# Substitutions in a nanobody against a GSKIP domain-containing protein

The target is a GSKIP domain-containing protein from Pancrustacea: MSCEEEKVLCKEQWRSEANAVIQDVSSGLLSAAVSEVLEITDGGIYINVSTLEGNKYCIELSPNGFAIVGNGFDVRDLKEKQYFETPYSLLDSLSPMYRENFYKQLSSKLEEVQKQRD

The starting nanobody, numbered sequentially rather than by an antibody scheme: QVQLQESGGGLVQAGGSLRLSCAASEHTDGIFLMGWFRQAPGKEREFVAAIVVSVGWTYYADSVKGRFTISRDNAKRTQYLQMSSLKPEDTAVYYCAALEESNIGRISDETLYWGQGTQVTVSS

The two are predicted to dock like this:
């Protein structure tokens, strides 16, 4: 893996990281997809999300974590960035329905643990 | 490798209170969720309460909602279960559990770390 030799992820690795995040969070969103407009760089990648409330945001995934960069798809109109260590904490800040949906899914999985035990 | 140690169990009269504690070992980097399960004699283990470490979101089984409160001291890597208005039906061995972030999509008996359990007995 040649890109990891440089301490930062390359474009291919950022897309892979973004797709993994999208897969993890999509069940709690109307949509999540990598921006086709904002350029992927060695410094990160942009993800457009639409919350269950219908609000649209652009999120930066970078070595510093996750940050809200725009109040809409494909925009970087916010001057100040607040970084989150996880996509869950970022989405909780934007979307009360994300937390509600996460709760339902997590509770279901935890109850399945008791059923899996012999 | 996470090691969990429960404490605080005991005998209490119905209507009483107990506080359970669960301390996690020094190998707790990347813990996503901490929680409690319980198992009464002759019954399957059941979920009681959980807390998501990074955001502090709490979850409760319907049978304990309003009576039990889970909390966490992140600096001490310790979680607490405050149990109030205890009923004989709450009698069980209570197990602390933890899930690593790498296993978020794979919650199971095998991916959870488990404590040894602490007995709670509620007399009528």
């Amino acid at each position: 893996m040649s890109c990891e030799e440089e301490k930062v992820l390359c474009k291919e690795q950022w897309r892979s990281e973004a797709n993994a995040v999208i897969q993890d969070v999509s069940s709690g969103l109307l949509s999540a997809a990598v921006s086709e407009v904002l350029e992927i760089t060695d410094g990160g990648i942009y993800i457009n999300v639409s919350t269950l409330e219908g609000n649209k945001y652009c999120i930066e995934l970078s070595p510093n974590g996750f940050a809200i960069v725009g109040n809409g798809f494909d925009v970087r109109d916010l001057k100040e960035k607040q970084y989150f260590e996880t996509p869950y904490s970022l989405l909780d800040s934007l979307s009360p329905m994300y937390r509600e949906n996460f709760y339902k899914q997590l509770s279901s999985k935890l109850e399945e643990v008791q059923k899996q035990r012999d | 490798q996470v090691q969990l140690q429960e404490s605080g169990g005991g005998l209490v009269q119905a209507g009483g209170s107990l506080r359970l504690s669960c301390a996690a070992s020094e190998h707790t980097d990347g813990i996503f969720l901490m929680g409690w399960f319980r198992q009464a004699p002759g019954k399957e283990r059941e979920f009681v309460a959980a807390i998501v470490v990074s955001v502090g979101w709490t979850y409760y089984a319907d049978s304990v909602k309003g009576r039990f409160t889970i909390s966490r001291d992140n600096a001490k890597r310790t979680q607490y279960l405050q149990m109030s208005s205890l009923k004989p039906e709450d009698t069980a061995v209570y197990y602390c559990a933890a899930l690593e972030e790498s296993n978020i999509g794979r919650i199971s008996d095998e991916t959870l770390y488990w404590g040894q359990g602490t007995q709670v007995t509620v007399s009528s």

Every structure and effect described here comes from a model's prediction of the interface, not from a measurement.

## CDR2, CDR3 and their neighbours

The first candidate changes binder Gly105 to Asp in CDR3, and predicted affinity stays about level. Both residues only graze target Lys109. A carboxylate could in principle pair with that lysine, but no salt bridge appears. The starting nanobody remains the template, the best design so far and the one on which the next candidate is built.

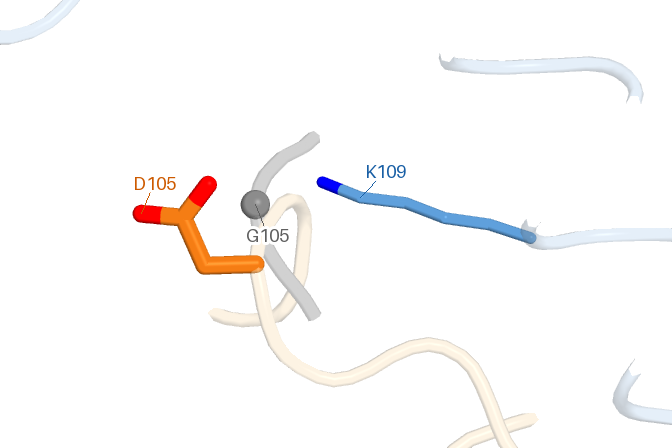
Binder Gly105 to Asp beside target Lys109, with the old residue in gray, the new one in orange and the target in blue. Here and below, any dashes link polar atoms that lie close in one sampled model; the discussion ignores those that don't recur across predictions.

Two CDR2 substitutions, Ser54 to Gly and Thr58 to Ile, together weaken the modelled interaction. In the template, Ser54 lightly touches target Thr86, and Thr58 has no consistent partner. The model cannot place this candidate reliably, so there are no new contacts to show which change is responsible. Neither is kept.

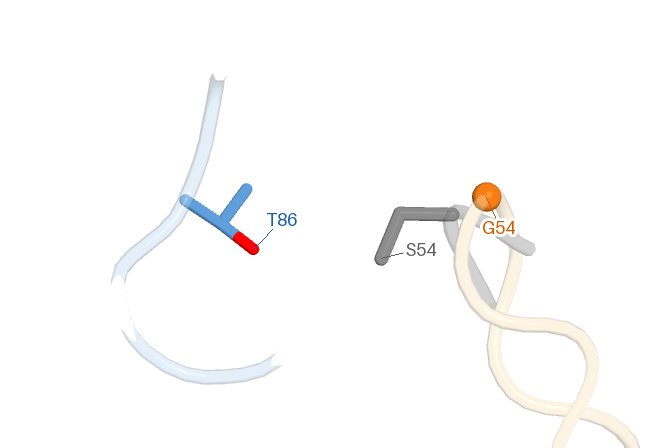
Binder Ser54 to Gly near target Thr86, with the candidate laid onto the template's pose.

With Val52 to Ile in CDR2 and Asp109 to Glu in CDR3, computed binding hardly moves. The larger isoleucine rests against target Phe102 and Leu106, which valine only brushes. Glutamate, however, loses the salt bridge that aspartate makes with target Arg117. Elsewhere, binder Ile104 meets target Asp24, and binder Phe47 loses its backbone hydrogen bond to target Gln114. Gains and losses may cancel, and the template stays as it is.

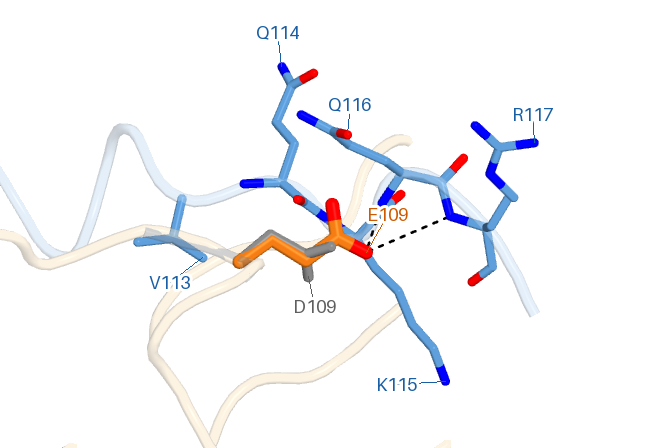
Binder Asp109 to Glu beside target Val113 through Arg117, with the old binder laid onto the new pose.

Changing Phe32 to Met in CDR1 and Tyr59 to His in CDR2 leaves the nanobody about as likely to bind, by the model. Methionine gives up the contact with target Phe102, and histidine lies against target Ser107 instead of Tyr103 and Leu106. Binder Ile104 picks up target Phe102, Gln105 and Leu106, which may compensate. The pair is not carried forward.

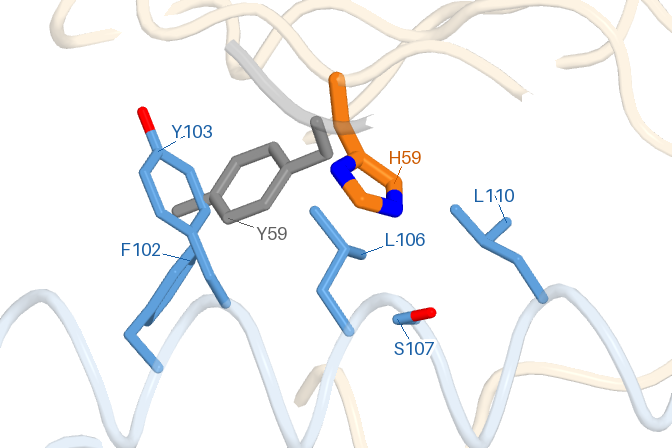
Binder Tyr59 to His among target Phe102, Tyr103, Leu106, Ser107 and Leu110.

When binder Tyr59 to Phe is made alone, predicted affinity rises. The ring keeps its contacts with target Tyr103 and Leu106 and adds Phe102 on the same helix. Phenylalanine is tyrosine without the hydroxyl, so a reasonable inference is that this largely hydrophobic patch prefers a wholly nonpolar ring. In the framework, Arg45 gains contact with target Gln114 as Phe47 loses its backbone hydrogen bond there. This candidate becomes the template.

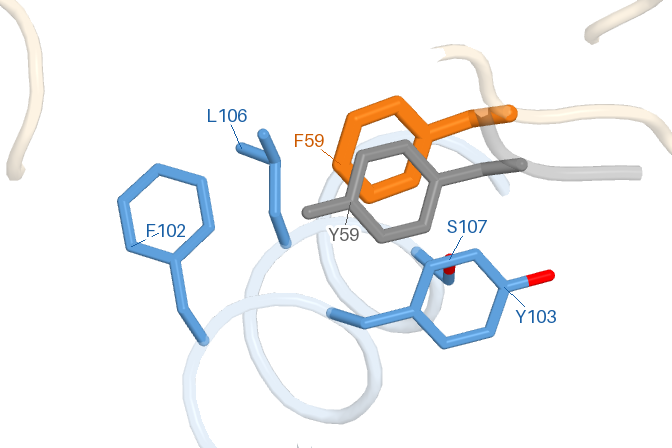
Binder Tyr59 to Phe with target Phe102, Tyr103, Leu106 and Ser107.

Computed binding goes down when Ile104 to Thr and Asp109 to Trp are combined in CDR3. In the current template both original residues make only glancing contacts, Ile104 with target Tyr88 and Lys109, and Asp109 with target Val113 and Gln114. The candidate has no dependable pose. Lost hydrophobic surface at 104 or the bulky indole at 109 could be the cause, and both substitutions are dropped.

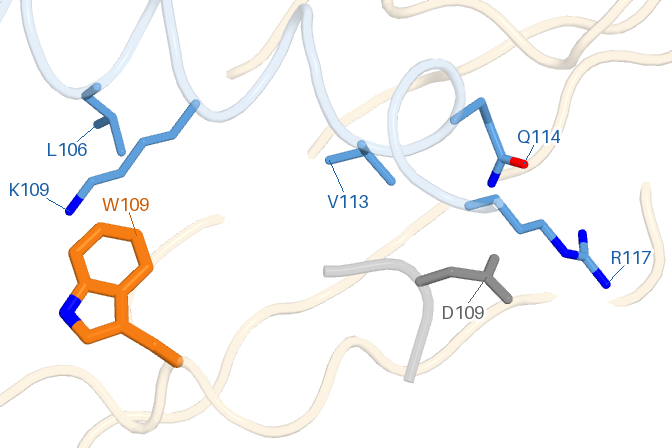
Binder Asp109 to Trp, overlaid on the template's pose, with target Lys109, Val113, Gln114 and Arg117.

Thr58 to Arg in CDR2, paired with Ser108 to Phe in CDR3, makes the nanobody less likely to bind, by the model. Thr58 just reaches target Tyr103, and Ser108 just reaches target Val113. Both replacements are much larger and may crowd the interface, but the candidate's placement is too uncertain to confirm that. The template is unchanged.

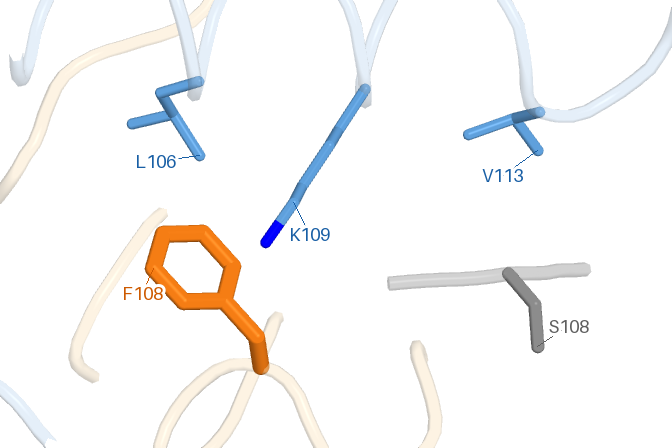
Binder Ser108 to Phe, overlaid on the template's pose, near target Leu106, Lys109 and Val113.

The single CDR2 substitution Val52 to Lys makes predicted affinity fall sharply. Valine sits against target Phe102, and with lysine the model finds no convincing arrangement of the complex. The likely problem is a long, charged side chain in a nonpolar site, where it would shed water without gaining a partner for its charge. The earlier tolerance of isoleucine fits this reading. Valine stays.

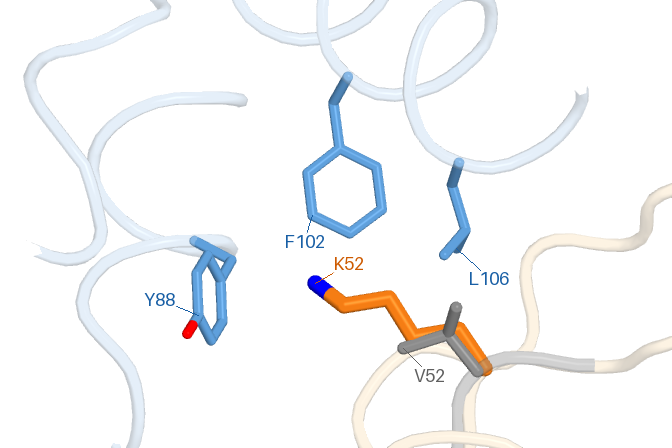
Binder Val52 to Lys, overlaid on the template's pose, among target Tyr88, Phe102 and Leu106.

## CDR3 and the target helices

Binder Gly105 to Leu strengthens the modelled interaction. Glycine only skims target Lys109, whereas leucine lies against target Gln105 and makes a backbone hydrogen bond to Lys109. Further away, binder Val55 meets target Thr86, binder Arg45 hydrogen-bonds to the backbone of target Val113, and binder Phe47 recovers its bond to target Gln114. Since aspartate at 105 makes little difference, the benefit probably comes from leucine's nonpolar surface rather than simply from replacing a flexible glycine. Leu105 joins the template.

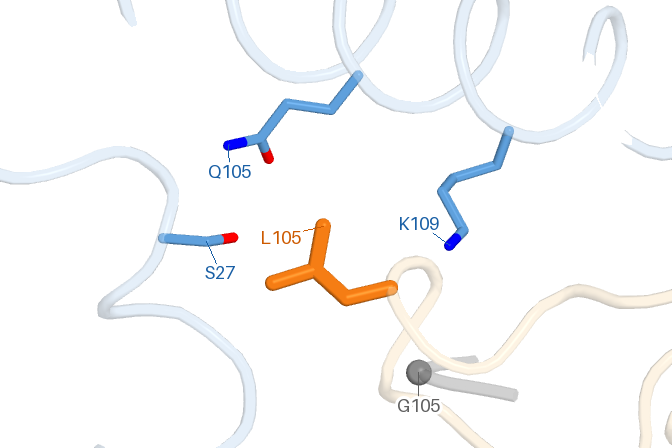
Binder Gly105 to Leu with target Ser27, Gln105 and Lys109.

Next come Ser102 to Arg and Leu112 to Phe, both in CDR3, and computed binding goes up by a large margin. Serine's hydrogen bond to target Asp24 gives way to arginine packing against the same residue. Their charges are complementary, although no salt bridge is seen. Phe112 covers target Val113, as leucine does, but offers a broader face.

Along that helix, binder Leu33 and Phe59 gain target Leu110, and binder Phe47 gains target Glu111. Binder Phe37 loses target Leu110, and the two framework hydrogen bonds just acquired disappear. Either substitution could contribute to the gain, and both enter the template.

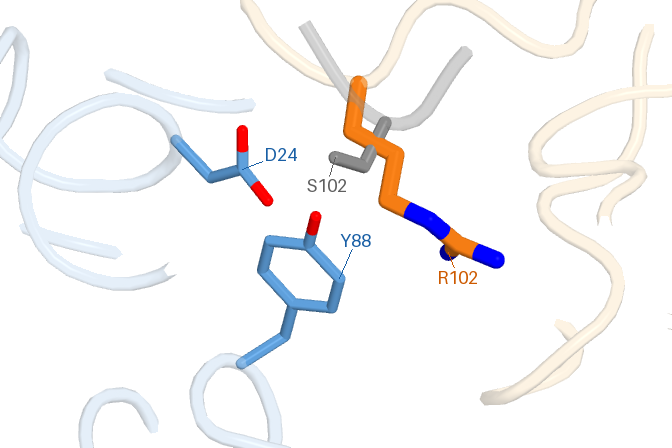
Binder Ser102 to Arg beside target Asp24 and Tyr88.

A candidate carrying Val52 to Phe in CDR2 and Arg102 to Tyr in CDR3 is far less likely to bind, by the model. It alters the residues that touch target Phe102 and Asp24, respectively, and no trustworthy pose results. A ring may be too large for valine's space, and tyrosine removes a positive charge next to an acid. The two effects cannot be separated, and the pair is discarded.

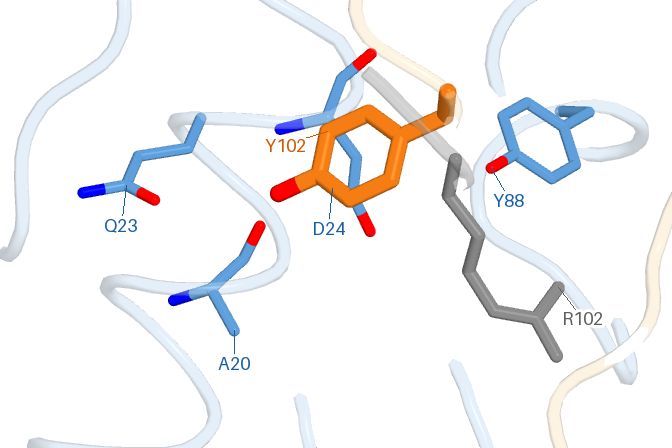
Binder Arg102 to Tyr, overlaid on the template's pose, with target Ala20, Gln23, Asp24 and Tyr88.

Predicted affinity is essentially unchanged by Arg106 to Gly in CDR3. The arginine only brushes target Gln23, and glycine has no lasting contact, while framework Glu44 gains a hydrogen bond to target Gln114. This arginine's side chain seems to contribute little, but with no clear gain from removing it, the template keeps it.

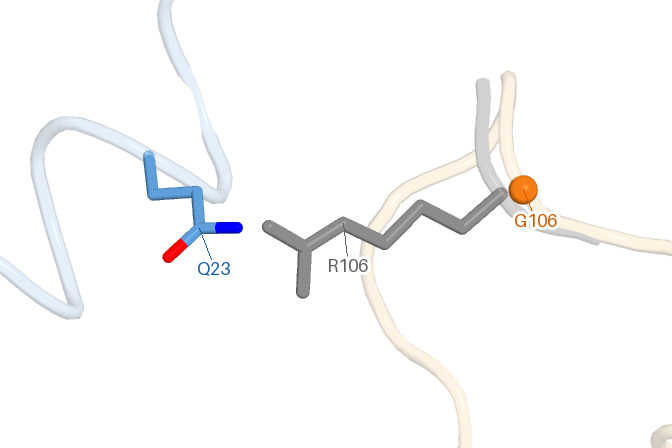
Binder Arg106 to Gly near target Gln23.

## Along the target's C-terminal helix

With Phe112 to Ile alone in CDR3, the modelled interaction gets weaker. Isoleucine still touches target Val113, but binder Leu33, Phe47 and Ile107 lose their contacts with target Leu110, Glu111 and Lys109, respectively, although binder Ile104 picks up that lysine. The flat ring may seat the helix against the nanobody better than a smaller, branched side chain can. Phe112 is retained.

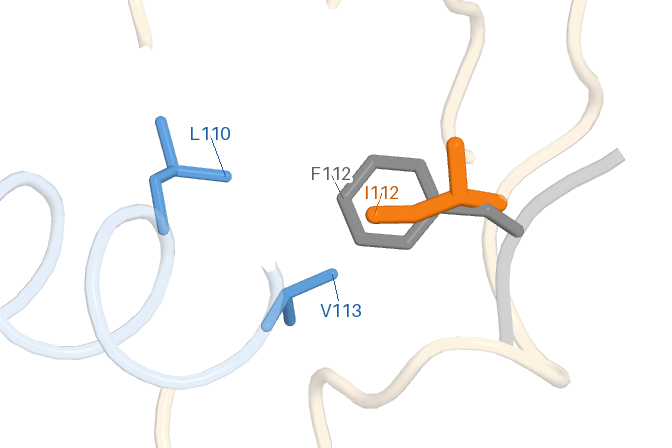
Binder Phe112 to Ile with target Leu110 and Val113.

Combining Phe59 to Leu in CDR2 with Asn103 to Lys in CDR3 sends computed binding steeply down. Phe59 spans target Phe102, Tyr103, Leu106 and Leu110, while leucine reaches only Leu106 and Ser107. Asn103 lightly touches target Gln23 and Asp24, and lysine finds no stable partner despite the nearby acid. Binder Ile104 also shifts from target Gln105 and Leu106 to Tyr88. Lost aromatic packing is a plausible cause, though the lysine may share the blame. Neither change is kept.

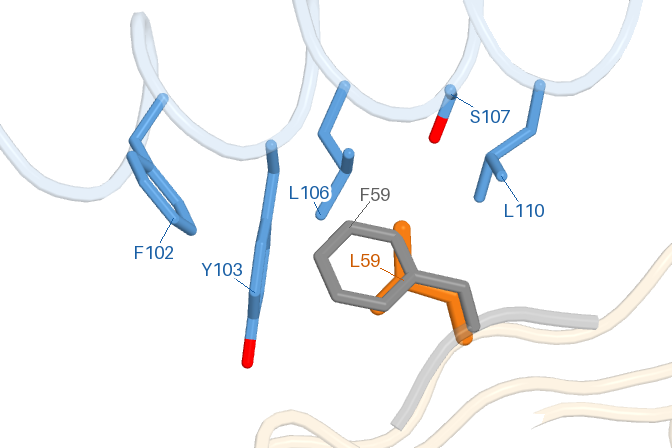
Binder Phe59 to Leu among target Phe102, Tyr103, Leu106, Ser107 and Leu110.

Leu99 to Thr and Asp109 to Tyr, both in CDR3, raise predicted affinity. Position 99 has no consistent target contact before or after. In this template Asp109 rests on target Gln114, whereas tyrosine extends across Val113, Gln114 and Lys115, just past the helix. Binder Leu105 gains contact with target Gln105, while binder Leu33 and Ile107 lose target Leu110 and Lys109, respectively.

Tyrosine's ring and hydroxyl may suit this partly polar loop, but an indirect effect of Thr99 cannot be excluded. The earlier candidate with tryptophan at 109 also cautions against assuming that any aromatic residue will do. Both substitutions pass into the template.

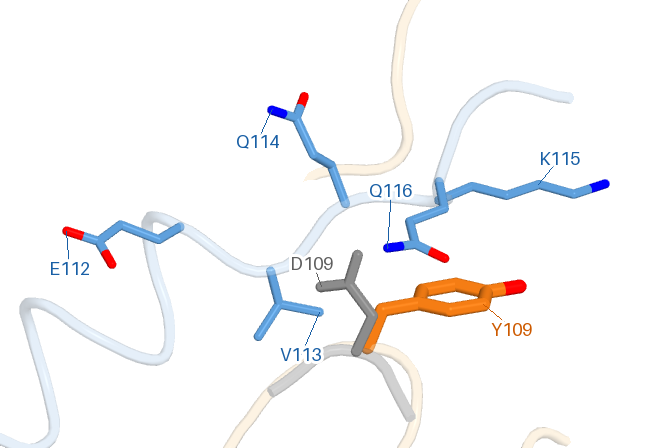
Binder Asp109 to Tyr alongside target Glu112 through Gln116.

## Around target Thr86 and Tyr88

Leu33 to Pro in CDR1, together with Ser54 to Gln in CDR2, lowers computed binding. Proline keeps leucine's contact with target Leu106, and glutamine settles against target Tyr88, which serine only grazes. Binder Val55, Ile107 and Tyr109 gain contacts too, so the contacts do not explain the decline. Proline might strain the binder's backbone, but that is conjecture. The template stands.

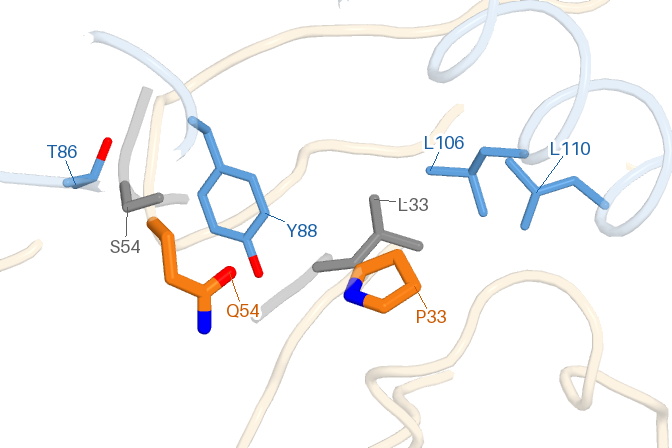
Binder Ser54 to Gln and Leu33 to Pro with target Thr86, Tyr88, Leu106 and Leu110.

After Val55 to His in CDR2, the modelled interaction is much weaker. Valine sits lightly against target Thr86, Tyr88 and Ser89. Histidine presses on Tyr88, but binder Phe47, Phe59 and Leu105 lose target Glu111, Leu110 and Gln105, respectively. The larger, more polar ring may shift the nanobody, making a local contact at the expense of packing along the C-terminal helix. Valine is kept.

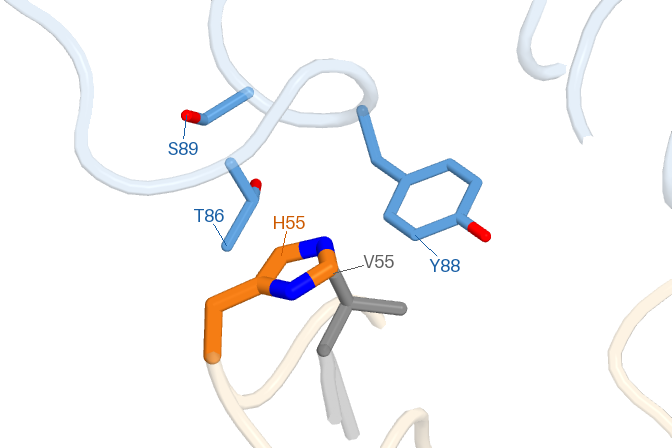
Binder Val55 to His beside target Thr86, Tyr88 and Ser89.

## The interface as a whole

The best design carries Tyr59 to Phe, Leu99 to Thr, Ser102 to Arg, Gly105 to Leu, Asp109 to Tyr and Leu112 to Phe. Its predicted affinity is far above that of the starting nanobody, and the model is confident about its interface.

Its sequence is: QVQLQESGGGLVQAGGSLRLSCAASEHTDGIFLMGWFRQAPGKEREFVAAIVVSVGWTFYADSVKGRFTISRDNAKRTQYLQMSSLKPEDTAVYYCAATEERNILRISYETFYWGQGTQVTVSS

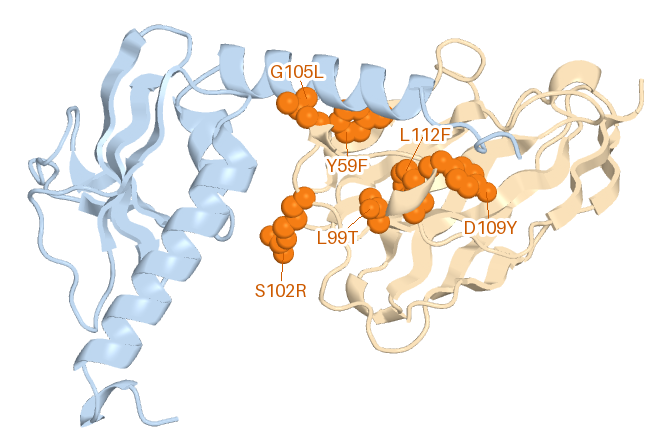
The whole final complex, with the target in pale blue, the binder in pale orange and the side chains that differ from the start as orange spheres.

The predictions favor a binder that covers the target's hydrophobic stripe of Phe102, Tyr103, Leu106, Leu110 and Val113 with nonpolar side chains. Single substitutions support phenylalanine at binder positions 59 and 112, a compact hydrophobic residue at 52, and leucine at 105 beside target Gln105 and Lys109. Binder Phe32, Leu33, Phe37, Phe47, Trp57, Ile104 and Trp114 complete this surface, although none is tested alone.

At the margins, the predictions favor binder Arg102 against target Asp24 and binder Tyr109 along the target's C-terminal loop, each supported only by paired substitutions. They argue against a charge at binder position 52, a bulky polar ring at 55 and isoleucine at 112, and less certainly against a ring at 52, leucine at 59 or proline at 33. In these models, a new contact at the edge is a poor trade if it loosens the packing along the C-terminal helix.